# Nanobody recognition of a HicB-like antitoxin

The target is a HicB-like antitoxin domain protein from Sphingomonadaceae: MTHYIGVVHKDADSSYGIAFPDLPGCFSAGESLAELERNAIEALELFLDGEDVEAFPASDMTDIRAGLPEDDQGAMLMAVPFVRSGGRTVRVNFTVDAATLAAIDAAAKRRKLSRSAFLVSAAHNEMSGAH

The starting binder is a nanobody: QVQLVESGGGLVQAGGSLRLSCAASGSIDNIFSMGWYRQAPGKQRELVAVIYGSGSTKYADSVEGRSTISSDNAKNTVYLQLSSLKPEDTAVYYCNAVKVWSRGNIEIGSYWGQGTQVTVSS

In silico complex, binder last:
Amino acid sequence: MTHYIGVVHKDADSSYGIAFPDLPGCFSAGESLAELERNAIEALELFLDGEDVEAFPASDMTDIRAGLPEDDQGAMLMAVPFVRSGGRTVRVNFTVDAATLAAIDAAAKRRKLSRSAFLVSAAHNEMSGAH
Amino acid sequence: QVQLVESGGGLVQAGGSLRLSCAASGSIDNIFSMGWYRQAPGKQRELVAVIYGSGSTKYADSVEGRSTISSDNAKNTVYLQLSSLKPEDTAVYYCNAVKVWSRGNIEIGSYWGQGTQVTVSS
């Protein structure tokens, strides 16, 4: 199982953020470290969807820390597992009014997620009873 | 902004060798890694080799034992030596650089060269 090392930062409003030097453009956020980890696992799945994992070699923590700017040498690092769910993505379509879609996209943007990633995350939370 | 210029591609017989070069210029502070990828027609781009600022390296299984990535930090240049070349190594080879810097948060940028053709004849 491949693990990608994320660099964690904490926003002033108690939110956590994570970015992955091995996966440029892959970000996630959470209100707690536990939520951050769950959201990061999901972000990896979406970033690597349809990608060959071998194209994104995973650095170890030593190389990640050595590559951080000096001002960020104290940053928390998190090893996040990449889990490929079944290896099959299915295209789906649904109908929704334009105002609801705009609200969905605004919420996804605030979390730095794609529309698809946001919708899948929301559905998962609802199925698990997390309210 | 990072500019990457590849050179050293060309036509070579099977069993031969080539050395590819990638020179980085522009805003080249805070480079986390530099690497080589390749793409054959109709295939996805795949890793060949990567070198990190620490000096650590990683290689794709398909070229391990037949390739060496190295850097000359004084010239901001990364080299890929390919040997025992096979027709299946025919591809466009791309240089990649990843930067990690801080602007309040960690920022990560990925930059690509234009590519250099390597053709291995049987």

All structures and binding outcomes here are computed, and none comes from an experiment. Numbering runs sequentially along each chain, without an antibody scheme.

The target's site combines a nonpolar patch at Ala19, Phe20, Pro21 and Pro24 with a stretch from Ala55 to Asp72 that mixes nonpolar and acidic residues. The nanobody's CDR3 loop covers the patch and reaches the target's His9 and Asp72. CDR1 rests against target Pro21 and Ile64, while CDR2 hydrogen-bonds to target Asp63.

## p.Lys58Leu

In CDR2, Lys58 hydrogen-bonds to the backbone of target Ala58. Replacing it with leucine is expected to hurt greatly. Leucine lies against target Pro57, but its side chain cannot hydrogen-bond, and this position may prefer some polarity.

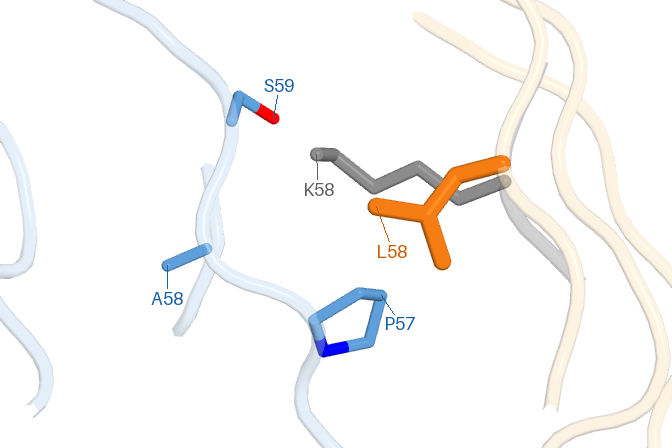
The p.Lys58Leu edit near target Pro57 and Ala58, with the old side chain gray, the new one orange and target residues blue. These views use one predicted model apiece and draw its polar contacts as dashes; only those that persist from model to model count as bonds in the text.

## p.Ser102Arg + p.Ile106Thr + p.Ile108His

In CDR3, Ser102 hydrogen-bonds to target Asp72, Ile106 touches target Val7 and Asp72, and Ile108 covers the nonpolar patch. Together the edits are expected to hurt badly. No reliable binding geometry emerges, perhaps because polar groups replace hydrocarbon contacts.

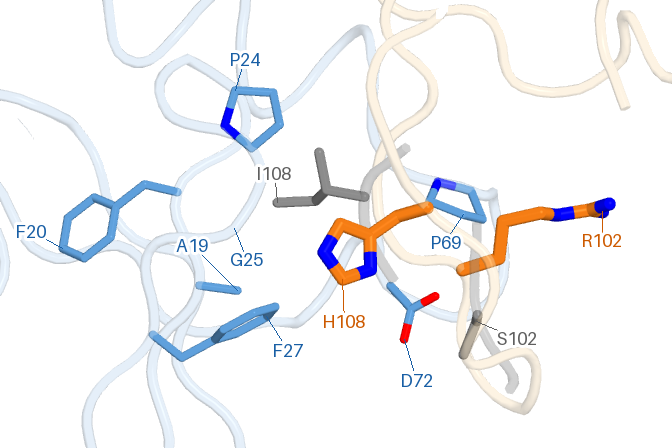
The p.Ile108His and p.Ser102Arg edits, overlaid on the earlier pose, near target Phe20, Pro24 and Asp72.

## p.Ile108Leu

This candidate changes only the binder's Ile108, which contacts target Ala19, Phe20, Pro21 and Pro24. The edit is expected to hurt severely, and the complex can no longer be modelled with confidence. Since leucine and isoleucine are isomers, shape is the likely cause: the patch may favor branching at the beta carbon, next to the backbone.

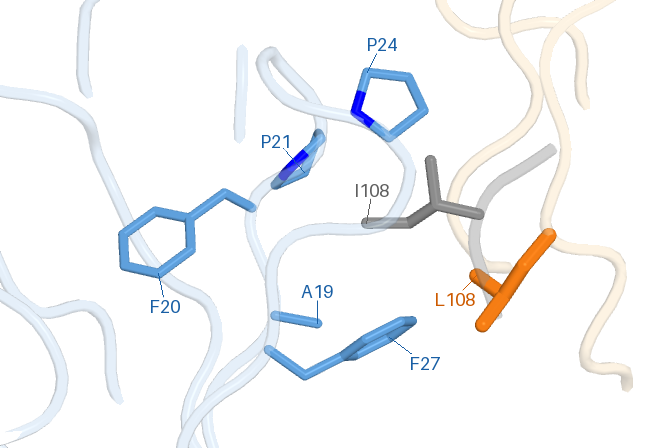
The p.Ile108Leu edit, overlaid on the earlier pose, beside target Ala19, Phe20, Pro21 and Pro24.

## p.Ser102Lys

Lysine replaces the binder's Ser102, a hydrogen-bond partner of target Asp72. This is expected to hurt greatly, leaving the nanobody's placement uncertain. Although lysine could in principle pair with aspartate, the space may suit only a short side chain.

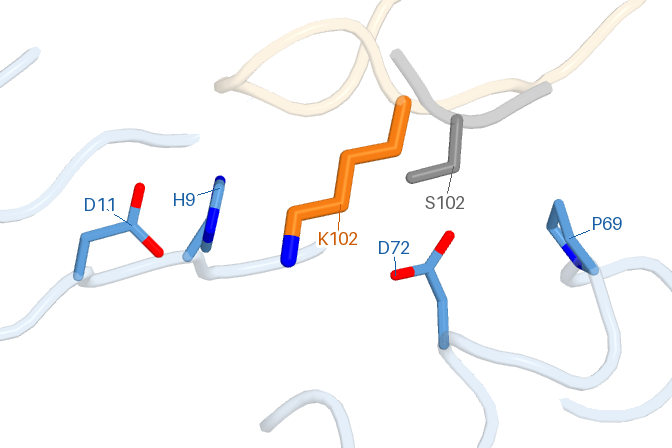
The p.Ser102Lys edit near target Pro69 and Asp72.

## p.Ser56Asn + p.Val100Arg + p.Asn105Ile + p.Ile108Val

The binder's Ser56 and Asn105 hydrogen-bond to target Asp63 and His9, respectively, while its Val100 and Ile108 meet the nonpolar patch. The combination is expected to hurt severely and yields no dependable complex. A charged arginine against target Pro21 is a plausible cause, though its effect is not isolated.

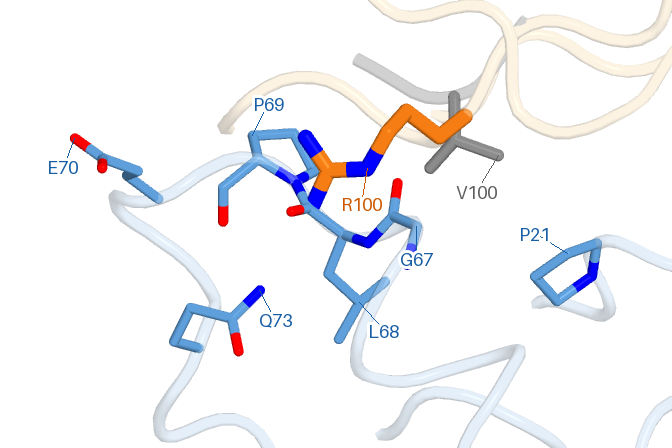
The p.Val100Arg edit, overlaid on the earlier pose, near target Pro21, Leu68 and Pro69.

## p.Val50Trp + p.Lys58Phe + p.Ile106Arg + p.Ile108Lys

In the binder, Val50 grazes target Pro57, Lys58 bonds to target Ala58, Ile106 meets target Val7 and Asp72, and Ile108 covers the patch. Changing all four is expected to hurt badly. With no trustworthy structure, one can only infer that added bulk or charges on nonpolar surfaces fit poorly.

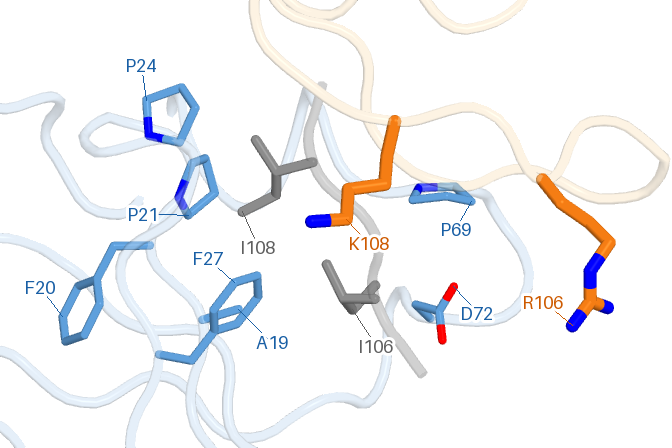
The p.Ile108Lys and p.Ile106Arg edits, overlaid on the earlier pose, near target Pro21, Pro24 and Asp72.

## p.Trp101Glu

Trp101 in CDR3 only brushes target Pro69. Glutamate here is expected to help, and this candidate replaces the start as the best design so far.

The glutamate has no stable target partner. Elsewhere, binder Asn30 gains contact with target Pro69, while binder Phe32 and Tyr37 lose their packing against target Gly67 and Ala55, respectively. These shifts do not clearly explain the gain.

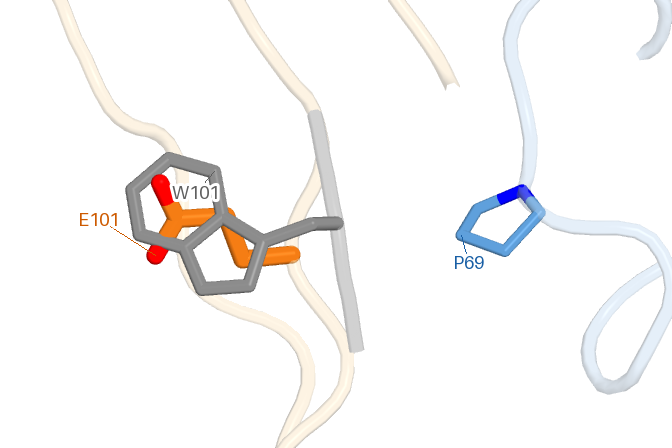
The p.Trp101Glu edit beside target Pro69.

## p.Asn30Trp + p.Phe32Trp + p.Ser54Glu

On the binder, Asn30 touches target Pro69, Phe32 sits against target Pro21 and Ile64, and Ser54 hydrogen-bonds to target Asp63. These edits are expected to hurt greatly, and no convincing pose remains. The tryptophans may crowd the interface, and glutamate may repel the target's aspartate.

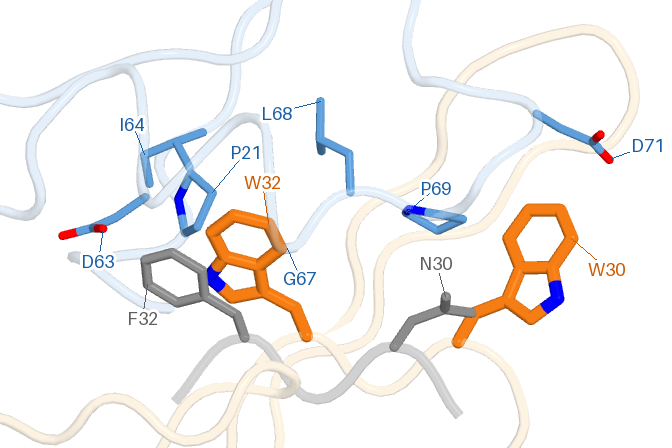
The p.Phe32Trp and p.Asn30Trp edits near target Pro21, Ile64 and Pro69.

## p.Gly53Val + p.Val100Ile + p.Ile108Val

The binder's Gly53 has no consistent partner, its Val100 touches target Pro21 and Pro69, and its Ile108 spans the patch. This set is expected to help, and all three edits carry forward.

Binder Val53 now meets target Ala66, and binder Ile100 adds target Gly67 and Leu68. The binder's Val108, still beta-branched, keeps target Pro21 and Pro24 but releases Ala19 and Phe20. Broader packing around the target helix bearing Ala66 may account for the gain, though no single edit can be credited.

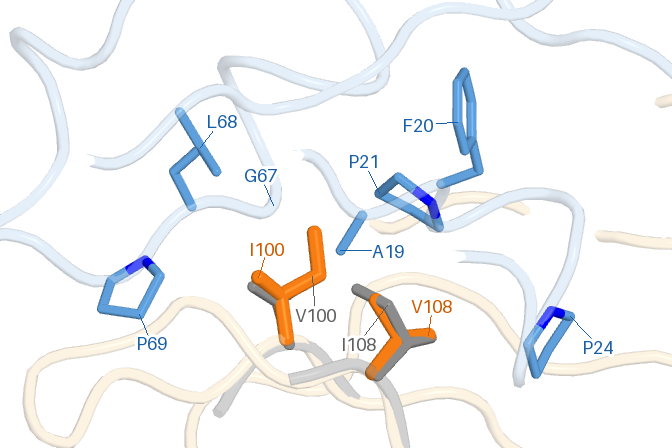
The p.Val100Ile and p.Ile108Val edits near target Pro21, Pro24, Gly67 and Leu68.

## p.Ser54Leu + p.Glu101Leu + p.Asn105Gln

Binder Ser54 and Asn105 hydrogen-bond to target Asp63 and His9, while binder Glu101 skims target Pro69. Relative to the best design so far, the edits are expected to hurt badly.

Both hydrogen bonds disappear. Binder Leu54 lies against target Ala66, and the other new side chains make only glancing contact. Taking a polar partner from target Asp63 may be part of the cost.

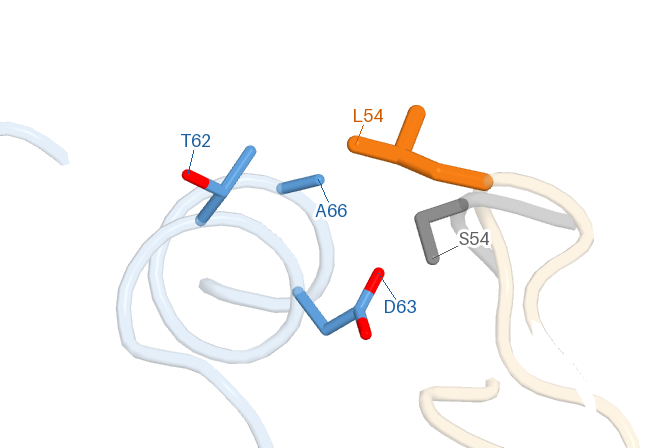
The p.Ser54Leu edit near target Asp63 and Ala66.

## p.Phe32Val + p.Val50Pro + p.Ile100Val + p.Ser102Arg

The binder's Phe32 and Ile100 both bridge target Pro21 and the neighboring helix. Its Val50 grazes target Pro57, and its Ser102 bonds to target Asp72. The replacements are expected to hurt severely, with no well-defined complex. Reduced packing, a strand distorted by proline or a long side chain at binder position 102 could each contribute.

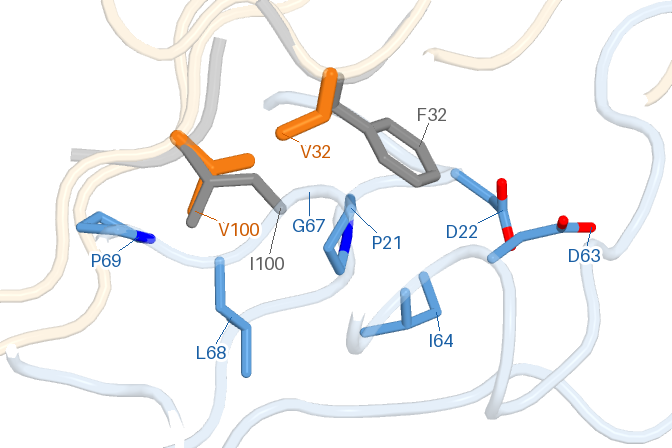
The p.Phe32Val and p.Ile100Val edits, overlaid on the earlier pose, near target Pro21, Ile64 and Leu68.

## p.Met34Val + p.Lys58His + p.Ile100Leu + p.Asn105Gly

In the binder, Met34 has no lasting target contact, Lys58 engages target Pro57 and Ala58, Ile100 touches target Pro21 and Gly67 through Pro69, and Asn105 bonds to target His9. The four edits are expected to help and join the best design so far.

Binder Val34 still lacks a partner, His58 keeps target Pro57, and Leu100 gives up only target Pro69. The hydrogen bonds to target Ala58 and His9 vanish, so neither appears essential. Binder Ser102 gains target Pro69, and binder Ile106 gains target Leu68 and Pro69, suggesting that CDR3 settles more snugly, perhaps aided by glycine's flexibility.

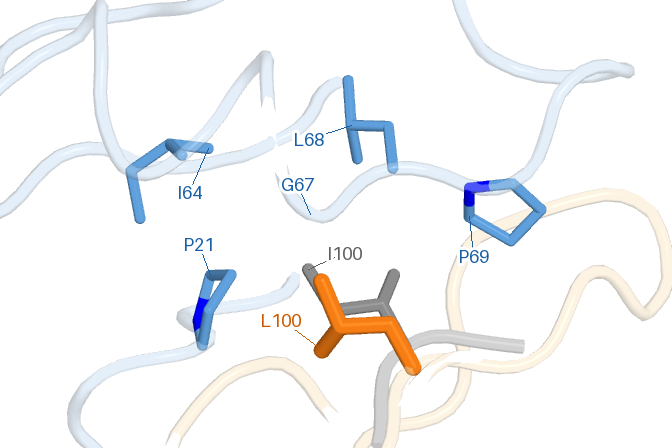
The p.Ile100Leu edit near target Pro21, Gly67 and Leu68.

## p.Phe32Tyr + p.Ser102Phe + p.Gly104Ala + p.Val108Gly

Binder Phe32 and Val108 both contact target Pro21, binder Ser102 meets target Pro69 and Asp72, and binder Gly104 brushes target His9 and Asp11. Altering them together is expected to hurt greatly. The pose becomes unreliable, plausibly because glycine leaves the patch uncovered and phenylalanine cannot supply serine's hydrogen bond.

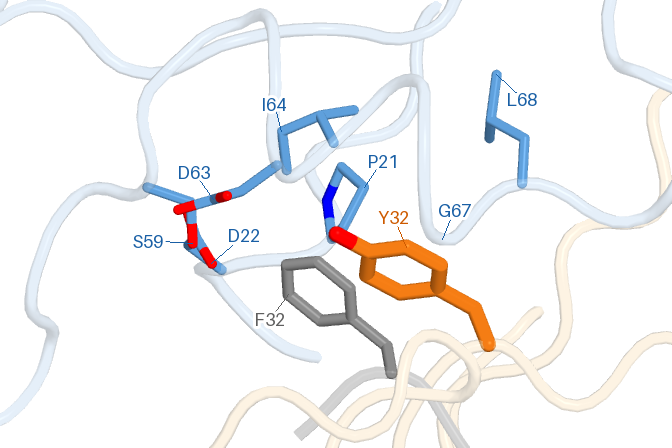
The p.Phe32Tyr edit near target Pro21, Asp63 and Ile64.

## p.Ser56Arg + p.Val98Asn + p.Val108Leu

The binder's Ser56 bonds to target Asp63. Its Val108 rests on target Pro21 and Pro24, which its Val98 touches lightly. This trio of edits is expected to hurt badly.

Binder Arg56 nevertheless forms salt bridges with target Asp60 and Asp63, and binder Leu108 retains the prolines. However, binder Asn98 has no steady partner and binder Ser110 loses target Pro24. A poorer fit over the patch seems likely, given leucine's earlier effect there.

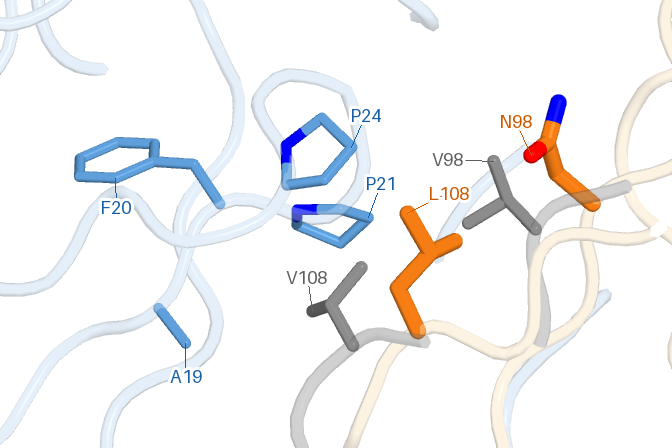
The p.Val108Leu and p.Val98Asn edits beside target Pro21 and Pro24.

## p.Gly104Gln

Gly104 in CDR3 lies just within reach of target His9 and Asp11. Glutamine is expected to make little difference and is not carried forward. A backbone hydrogen bond to target His9 appears, but may merely replace one with water.

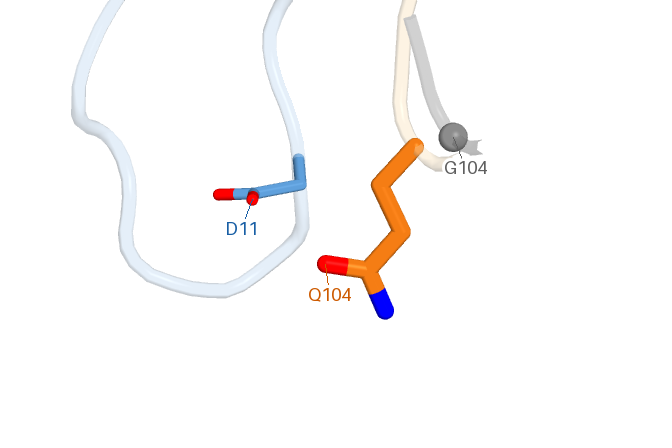
The p.Gly104Gln edit near target Asp11.

## The resulting design

The best design overall carries p.Met34Val + p.Gly53Val + p.Lys58His + p.Val100Leu + p.Trp101Glu + p.Asn105Gly + p.Ile108Val. Together these edits are expected to help greatly relative to the start, and the interface is modelled with confidence.

Its sequence is: QVQLVESGGGLVQAGGSLRLSCAASGSIDNIFSVGWYRQAPGKQRELVAVIYVSGSTHYADSVEGRSTISSDNAKNTVYLQLSSLKPEDTAVYYCNAVKLESRGGIEVGSYWGQGTQVTVSS

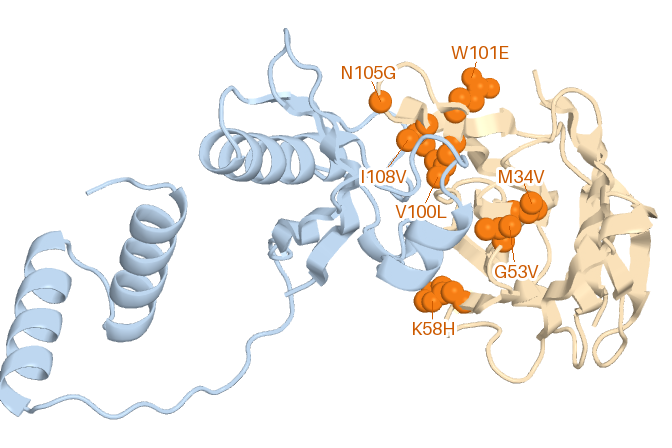
The final complex, with the target pale blue, the binder pale orange and side chains that differ from the start as orange spheres.

## What this target wants from a binder

The predictions favor closely fitted nonpolar side chains around the target's Pro21, Pro24 and Ile64 through Pro69. On the binder, that means phenylalanine at 32, valine at 53, leucine or isoleucine at 100, isoleucine at 106, and beta-branched valine or isoleucine at 108. They also favor small hydrogen-bond donors facing the acids: binder Ser54 and Ser56 for target Asp63, and binder Ser102 for target Asp72. Histidine or lysine suits binder position 58, and glutamate is preferred to tryptophan at 101.

The clearest binder residues to avoid are leucine at 58 or 108 and lysine at 102. Combined edits also argue, less directly, against charges on the nonpolar patch, extra bulk in CDR1, and counting on new salt bridges to offset disturbed packing.